Side-chain replacements in a minibinder against a bacterial HTH asnC-type domain-containing protein

The target was a bacterial HTH asnC-type domain-containing protein.

Target sequence: MNNNLDRVDKKILDLLQENGRITNAKLAKEVGLSPPPMLERVRKLEKKGIIQKYVALVNPKKLDRGTMAFVAVSLRLHRQDAIHEFVTEIQKFPEVLECHHIAGEEDYMLKIVIKDIVEYERFLREKLTGFSGISRIKTYFILNTLKQETKIPIDIE

Starting binder sequence: GLPLYAEVVLGKGGKPEITRNKPKVKDKEVKEAIDIFRRVALVLFLIFKNSDEDSRDFMKVPFGKNYIVEIEMVFDAKKKKLKADALIEPKPKQ

A model of the two together, with the target as the first chain:
């Protein structure tokens, strides 16, 4: 039992992840419901937080943001206050699309989007030099994205 | 490809001082890559200067339409010294 999701809920989630602009009427037809109960099911999934939000995916190259990188960051042993400072400040940086606390040699993995290496240097200088707790940085510039998926696989019985 | 190197230490007044090669090149894009290498070395030094841990970083950095810059940086925490080496290469074909 997946969080009390039935087969219809799972199919709704599967369809919405393929096309967030699908109409309620088309969803209802696909799963065999009329539009009013379909709308109630979708609203329930949203209220429960199973559907988090609806967003457009944009092509960064079309917005002069053609450079992406993963930036692995290690902090020194003063973890509690340095961690709080780092996580709090990272929220303010629009260049940072993701920040993950990771297992391994480094502590955090950032995903950033920028115009080029000039803006990468500016990001380091303006945003990261203020953290006295950084002991390592390792940067992996993305040369080519070979697969990019947002859909979570769902076991539909 | 074109080799670059730099060393950064803490200078008088707490400002970084950099020693580097200065190759003569005609290509404007390569000149900009050399300048960016210098600036990246300086900013990484500023990030690491208060660290008591050694650090080693490697990156491949796309530059312009035509080049990749491979950069290795080593910070020695006891000496408060950053050493950087880079190689400017043409981009591989897509």
């Amino acid at each position: 039992m997946n969080n009390n999701l039935d087969r219809v809920d799972k199919k709704i989630l599967d369809l919405l992840q393929e096309n967030g602009r699908i109409t309620n009427a088309k969803l209802a037809k696909e799963v065999g419901l009329s539009p009013p109960p379909m709308l109630e099911r979708v609203r329930k999934l949203e209220k429960k937080g199973i559907i988090q939000k609806y967003v457009a995916l944009v092509n960064p190259k079309k917005l002069d943001r053609g450079t992406m990188a993963f930036v692995a960051v290690s902090l020194r042993l003063h973890r509690q206050d340095a961690i709080h400072e780092f996580v709090t400040e990272i929220q303010k940086f629009p260049e940072v699309l993701e920040c993950h606390h990771i297992a391994g040699e480094e502590d955090y993995m950032l995903k950033i989007v920028i115009k080029d290496i000039v803006e990468y240097e500016r990001f380091l200088r303006e945003k990261l030099t203020g953290f006295s707790g950084i002991s390592r940085i390792k940067t992996y510039f993305i040369l080519n994205t070979l697969k990019q998926e947002t859909k979570i696989p769902i076991d539909i019985e | 490809g074109l080799p670059l190197y730099a060393e950064v230490v803490l200078g008088k007044g707490g400002k970084p001082e950099i020693t580097r090669n200065k190759p003569k090149v005609k290509d404007k894009e390569v000149k900009e890559a050399i300048d960016i290498f210098r600036r990246v070395a300086l900013v990484l030094f500023l990030i690491f200067k208060n660290s008591d841990e050694d650090s080693r970083d490697f990156m491949k950095v796309p530059f312009g339409k035509n080049y990749i810059v491979e950069i290795e940086m080593v910070f020695d925490a006891k000496k408060k010294k950053l050493k950087a080496d880079a190689l400017i290469e043409p981009k591989p074909k897509q």

All structures and binding outcomes described here were predicted by computer, and none was measured.

The first candidate carried V61F in a strand of the binder, and predicted binding was greatly improved over the starting design. Valine had rested against target I117 and F141, and phenylalanine kept the same partners, probably filling the space between them more fully with its large ring. Nearby, binder D57 gained hydrogen bonds to target T139, including its backbone. This candidate became the incumbent, the best design so far and the basis for further replacements.

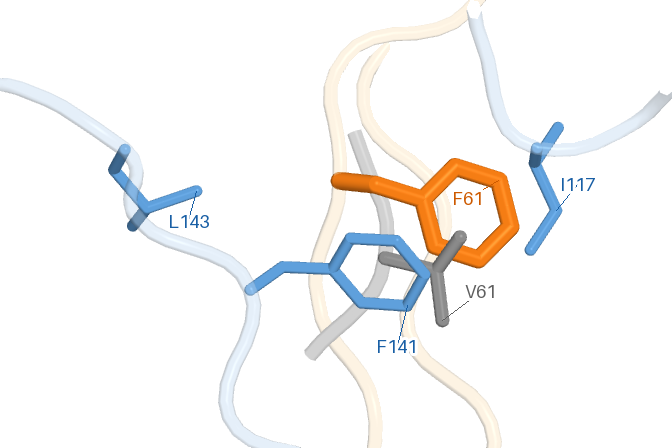
V61F beside target I117, F141 and L143, with the old side chain in gray, the new one in orange and target residues in blue. Here and below, any dashes link polar atoms that lie close in one sampled model; a bond that most other predictions lack is treated as absent in the text.

With R39Y, in the binder's helix, predicted affinity fell sharply. Arginine had lain against target E121 and formed a salt bridge with it, despite the nearby positive charge of target R125. The tyrosine candidate could not be placed reliably on the target, so its contacts were unknown. A rigid, neutral ring was presumably a poor substitute for a flexible cation beside glutamate.

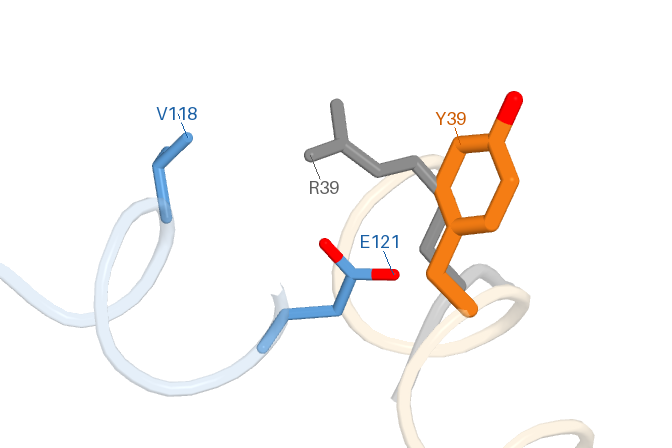
R39Y with target V118 and E121.

The replacement F61I came out far behind the incumbent in the prediction. Isoleucine still reached target I117 and F141, but its branched shape may have covered them less well than a flat ring. Elsewhere, binder P62 gained contact with target L143, while binder I36 lost target E121, binder M59 lost target T139, and the salt bridge from binder E53 to target R136 disappeared.

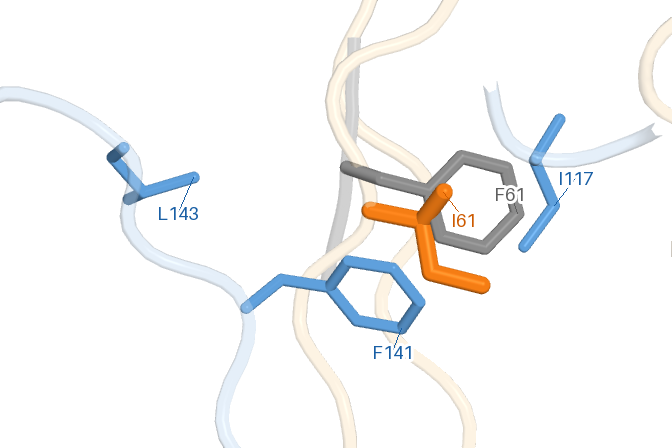
F61I with target I117, F141 and L143.

One position earlier in the strand, K60A reduced predicted binding. Lysine had leaned on target L143, whereas alanine only grazed L143 and F141, and binder M59 lost its contact with target T139. The long hydrocarbon stem of lysine can serve as a nonpolar surface, and its removal may explain the loss. K60 was retained.

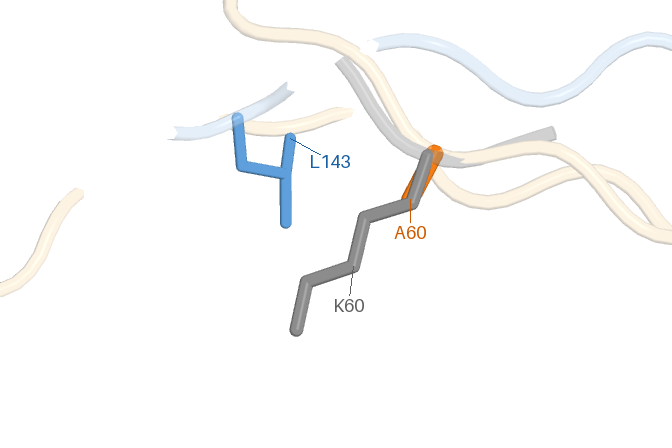
K60A with target L143.

R39V was computed to be strongly unfavorable. As with tyrosine, no dependable bound arrangement emerged. Valine is short, uncharged and a relatively poor helix former, and any of these properties could have made it unfit to replace the arginine that paired with target E121.

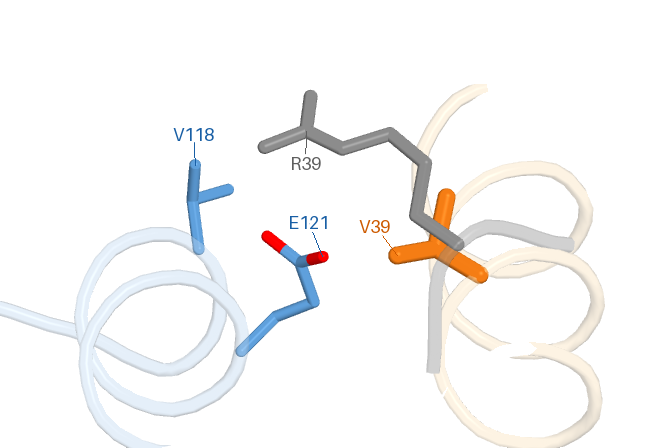
R39V with target V118 and E121.

Near the end of the binder's helix, F48S left predicted binding essentially unchanged. Phenylalanine had covered S135, R136 and I137 in a target strand, while serine made no persistent contact. Binder L44 gained target I137, but binder I47 lost target L128 and I134, and binder D57 lost its hydrogen bond to the target T139 backbone. The ring thus seemed to contribute less than its contacts suggested. The incumbent was kept.

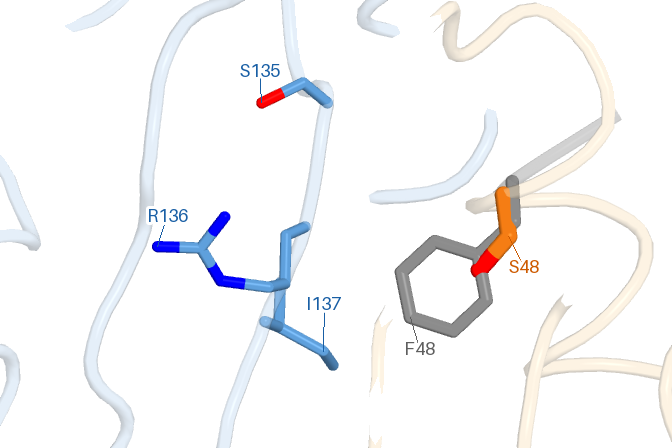
F48S with target S135, R136 and I137.

Predicted affinity fell steeply for the candidate carrying R39H. Histidine still touched target E121, but the salt bridge was gone, as was the one between binder E53 and target R136. Histidine is shorter than arginine and mostly uncharged at neutral pH, which suggested that simply touching the glutamate was not enough.

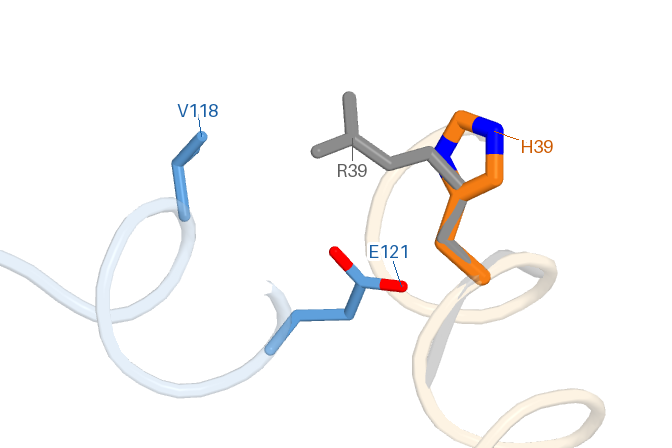
R39H with target V118 and E121.

R39K came out about level with the incumbent in the prediction. Lysine lay against target E121 without arginine's salt bridge, but also without its close approach to the like-charged target R125, and these effects may have offset each other. Taken with tyrosine, valine and histidine, the result implied that a long, positively charged side chain mattered more than a particular salt bridge. R39 stayed in place.

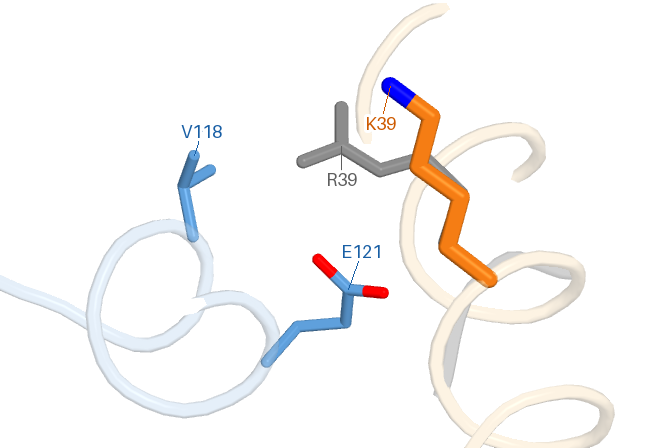
R39K with target V118 and E121.

The replacement F48I was computed to be favorable. Where phenylalanine had spanned target S135 through I137, isoleucine touched only R136. Binder L44 gained contact with target I137, and binder D57 lost a hydrogen bond to target T139. Serine had allowed the same L44 contact without benefit, so that contact alone did not explain the gain. A compact nonpolar residue may have eased crowding while preserving packing that serine gave up. The new incumbent carried F48I/V61F.

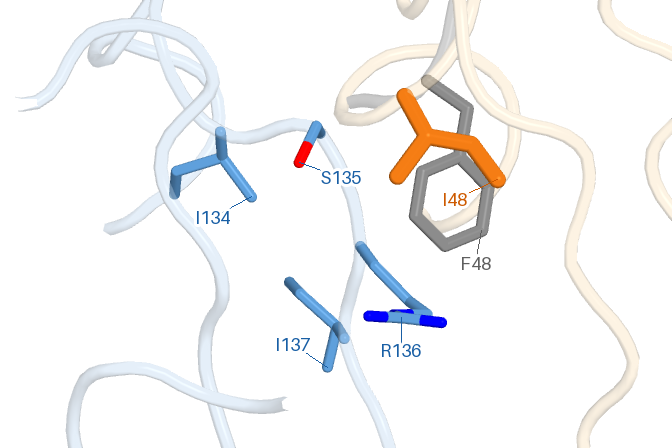
F48I with target I134, S135, R136 and I137.

Earlier in the helix, I36N reduced predicted binding. Isoleucine had fitted against I117, V118 and E121 on a target helix. Asparagine kept only I117, and binder V40 lost its own contact with that residue. A polar amide was probably ill suited to the nonpolar surface formed by I117 and V118.

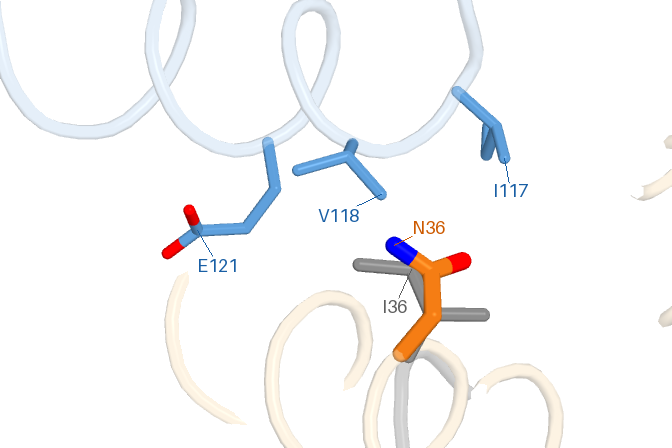
I36N with target I117, V118 and E121.

One helical turn along, V40H came out behind in the prediction. Valine had nestled among target I117, Y120 and E121, whereas histidine met only Y120, and binder L44 lost contact with target L124. The larger, more polar ring may have disturbed the close fit between the two helices.

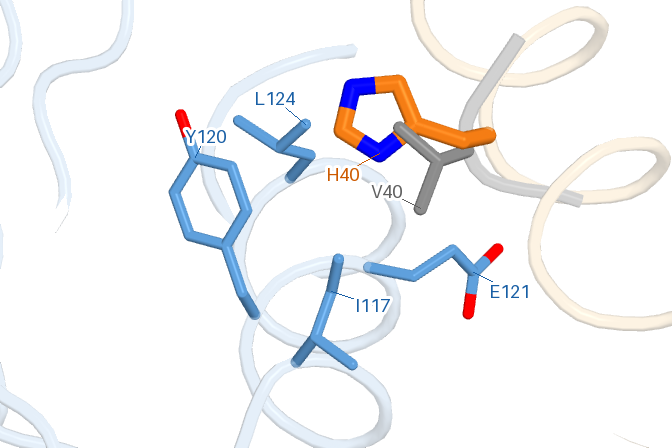
V40H with target I117, Y120, E121 and L124.

I36H brought a large fall in predicted affinity. Like asparagine, histidine retained target I117, gave up V118 and E121, and cost binder V40 its contact with I117. Both results pointed to a preference for a nonpolar side chain at position 36, although the contacts did not show why histidine fared worse.

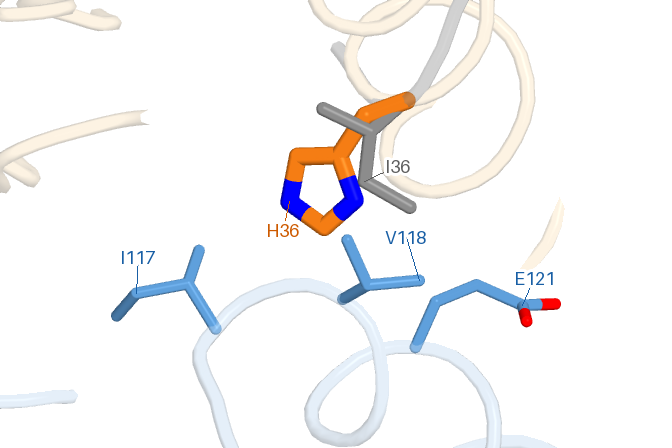
I36H with target I117, V118 and E121.

In the binder loop after the helix, the charge reversal E53K made no appreciable difference to predicted binding. Glutamate had formed a hydrogen bond with target S135, while lysine found no lasting partner, and binder R39 now lay close to target R125. The hydrogen bond was apparently worth little, as is common where water can compete. The incumbent kept E53.

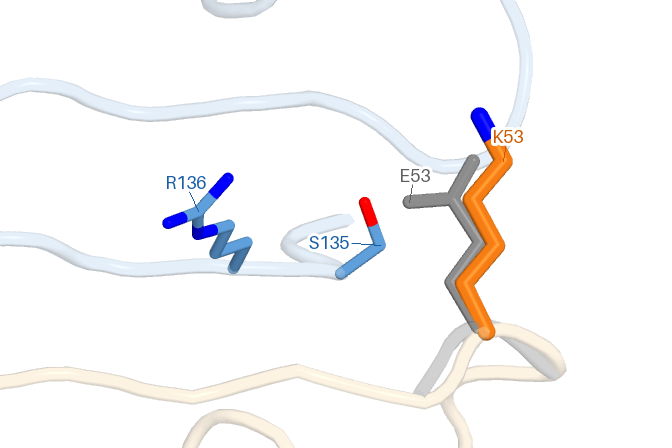
E53K with target S135 and R136.

With F58K, in the binder strand that also held F61, predicted affinity rose. Both phenylalanine and lysine merely brushed target T139, and binder L44 and I47 lost contact with target I137, so the contacts did not account for the improvement. Lysine may simply have been better suited to a position at the margin of the interface. The incumbent now carried F48I/F58K/V61F.

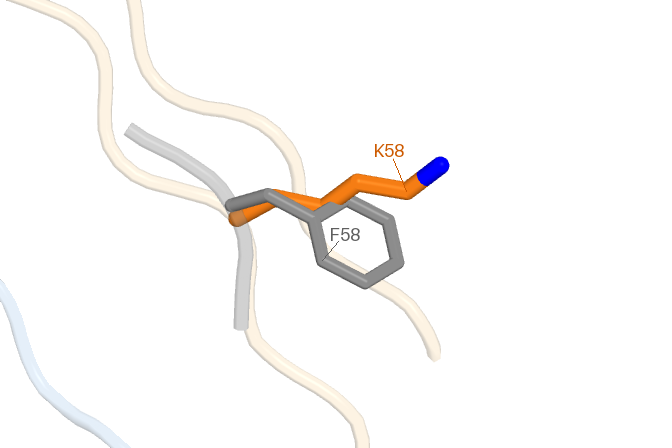
F58K, with no target residue near enough to be drawn.

F61L was computed to be unfavorable. Leucine kept the contacts with target I117 and F141, while other contacts shifted. Binder V40 gained target Y120, and binder I47 regained target I137. Binder D57 took over from E53 as the salt-bridge partner of target R136 but lost its hydrogen bond to the target T139 backbone. Valine, isoleucine and leucine had now all trailed phenylalanine, suggesting that this site rewarded the size or flatness of the ring beyond nonpolar character alone.

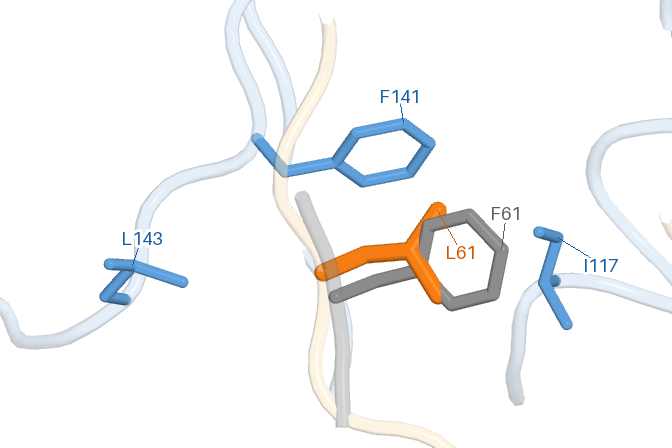
F61L with target I117, F141 and L143.

For I47W, in the binder's helix, predicted binding was greatly reduced. Isoleucine had sat in a largely nonpolar patch made of target L124, L128, T129 and I134. The tryptophan candidate gave no trustworthy model of the complex, so new contacts could not be assigned. Its bulky double ring was probably too large for the site.

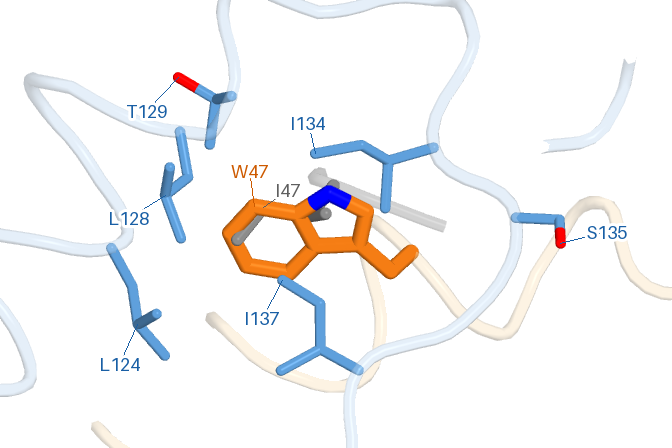
I47W with target L124, L128, T129, I134, S135 and I137.

Predicted affinity held roughly steady with E53R. In this incumbent, glutamate formed a salt bridge with target R136, and arginine replaced that attraction with a pairing of like charges. Together with the lysine result, this suggested that charge at position 53 mattered little, perhaps because a loop can adjust and water screens exposed charges. E53 was again retained.

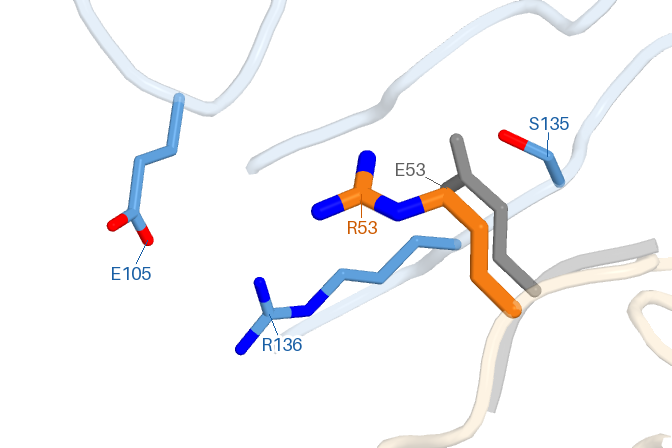
E53R with target E105, S135 and R136.

The helix replacement V43R put its candidate behind the incumbent in the prediction. Valine had contacted target L124 and R125. Arginine kept both and added packing and a salt bridge with target E121, while binder V40 gained target Y120 and binder L44 gained target I137. However, the new positive charge lay close to target R125. Repulsion, or the cost of confining a charge between the helices, may have outweighed the added contacts.

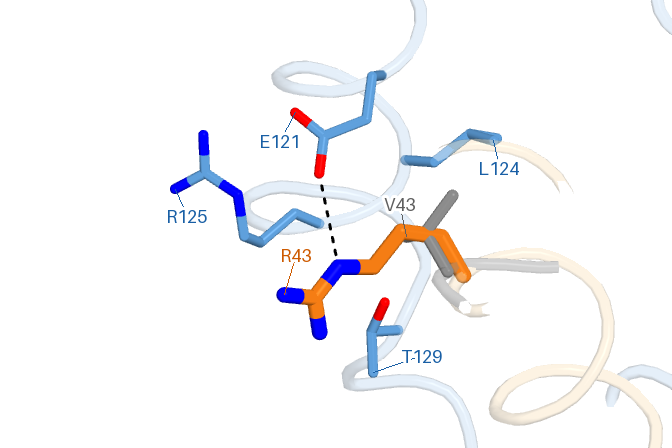
V43R with target E121, L124, R125 and T129.

The best design overall carried F48I/F58K/V61F. It came out far ahead of the starting design in the prediction, and its interface was modelled with confidence.

Final binder sequence: GLPLYAEVVLGKGGKPEITRNKPKVKDKEVKEAIDIFRRVALVLFLIIKNSDEDSRDKMKFPFGKNYIVEIEMVFDAKKKKLKADALIEPKPKQ

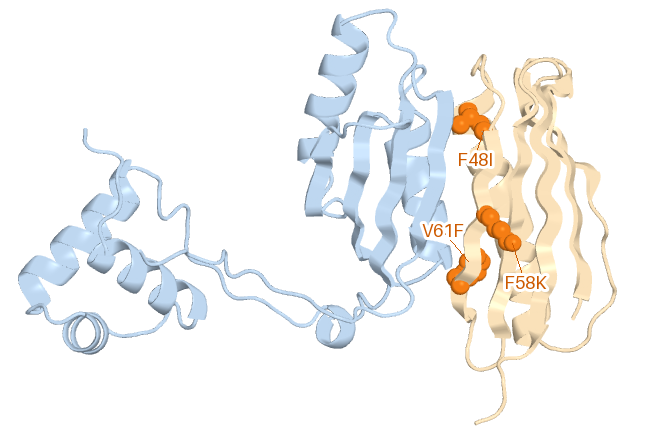
The final complex, with the target in pale blue, the binder in pale orange and the side chains that differ from the start as orange spheres.

Against this target, the predictions favored a binder helix that presented compact nonpolar side chains, namely I36, V40, V43, L44 and I47, to the target surface running from I117 to I134. Polar replacements at binder positions 36 and 40, arginine at 43 and tryptophan at 47 were all disfavored. Beside that nonpolar stripe, position 39 called for a long cation, either arginine or lysine, next to target E121, and tolerated none of tyrosine, valine or histidine.

On the binder strand, the predictions favored phenylalanine over aliphatic residues at position 61, against target I117 and F141, and lysine over alanine at 60, against target L143. They also preferred isoleucine at 48 and lysine at 58 to the original phenylalanines, for less certain reasons, and were indifferent to the charge at 53. Overall, they favored preserving the close nonpolar fit, the aromatic ring at 61 and the positive charge at 39, while keeping bulky or polar groups out from between the helices.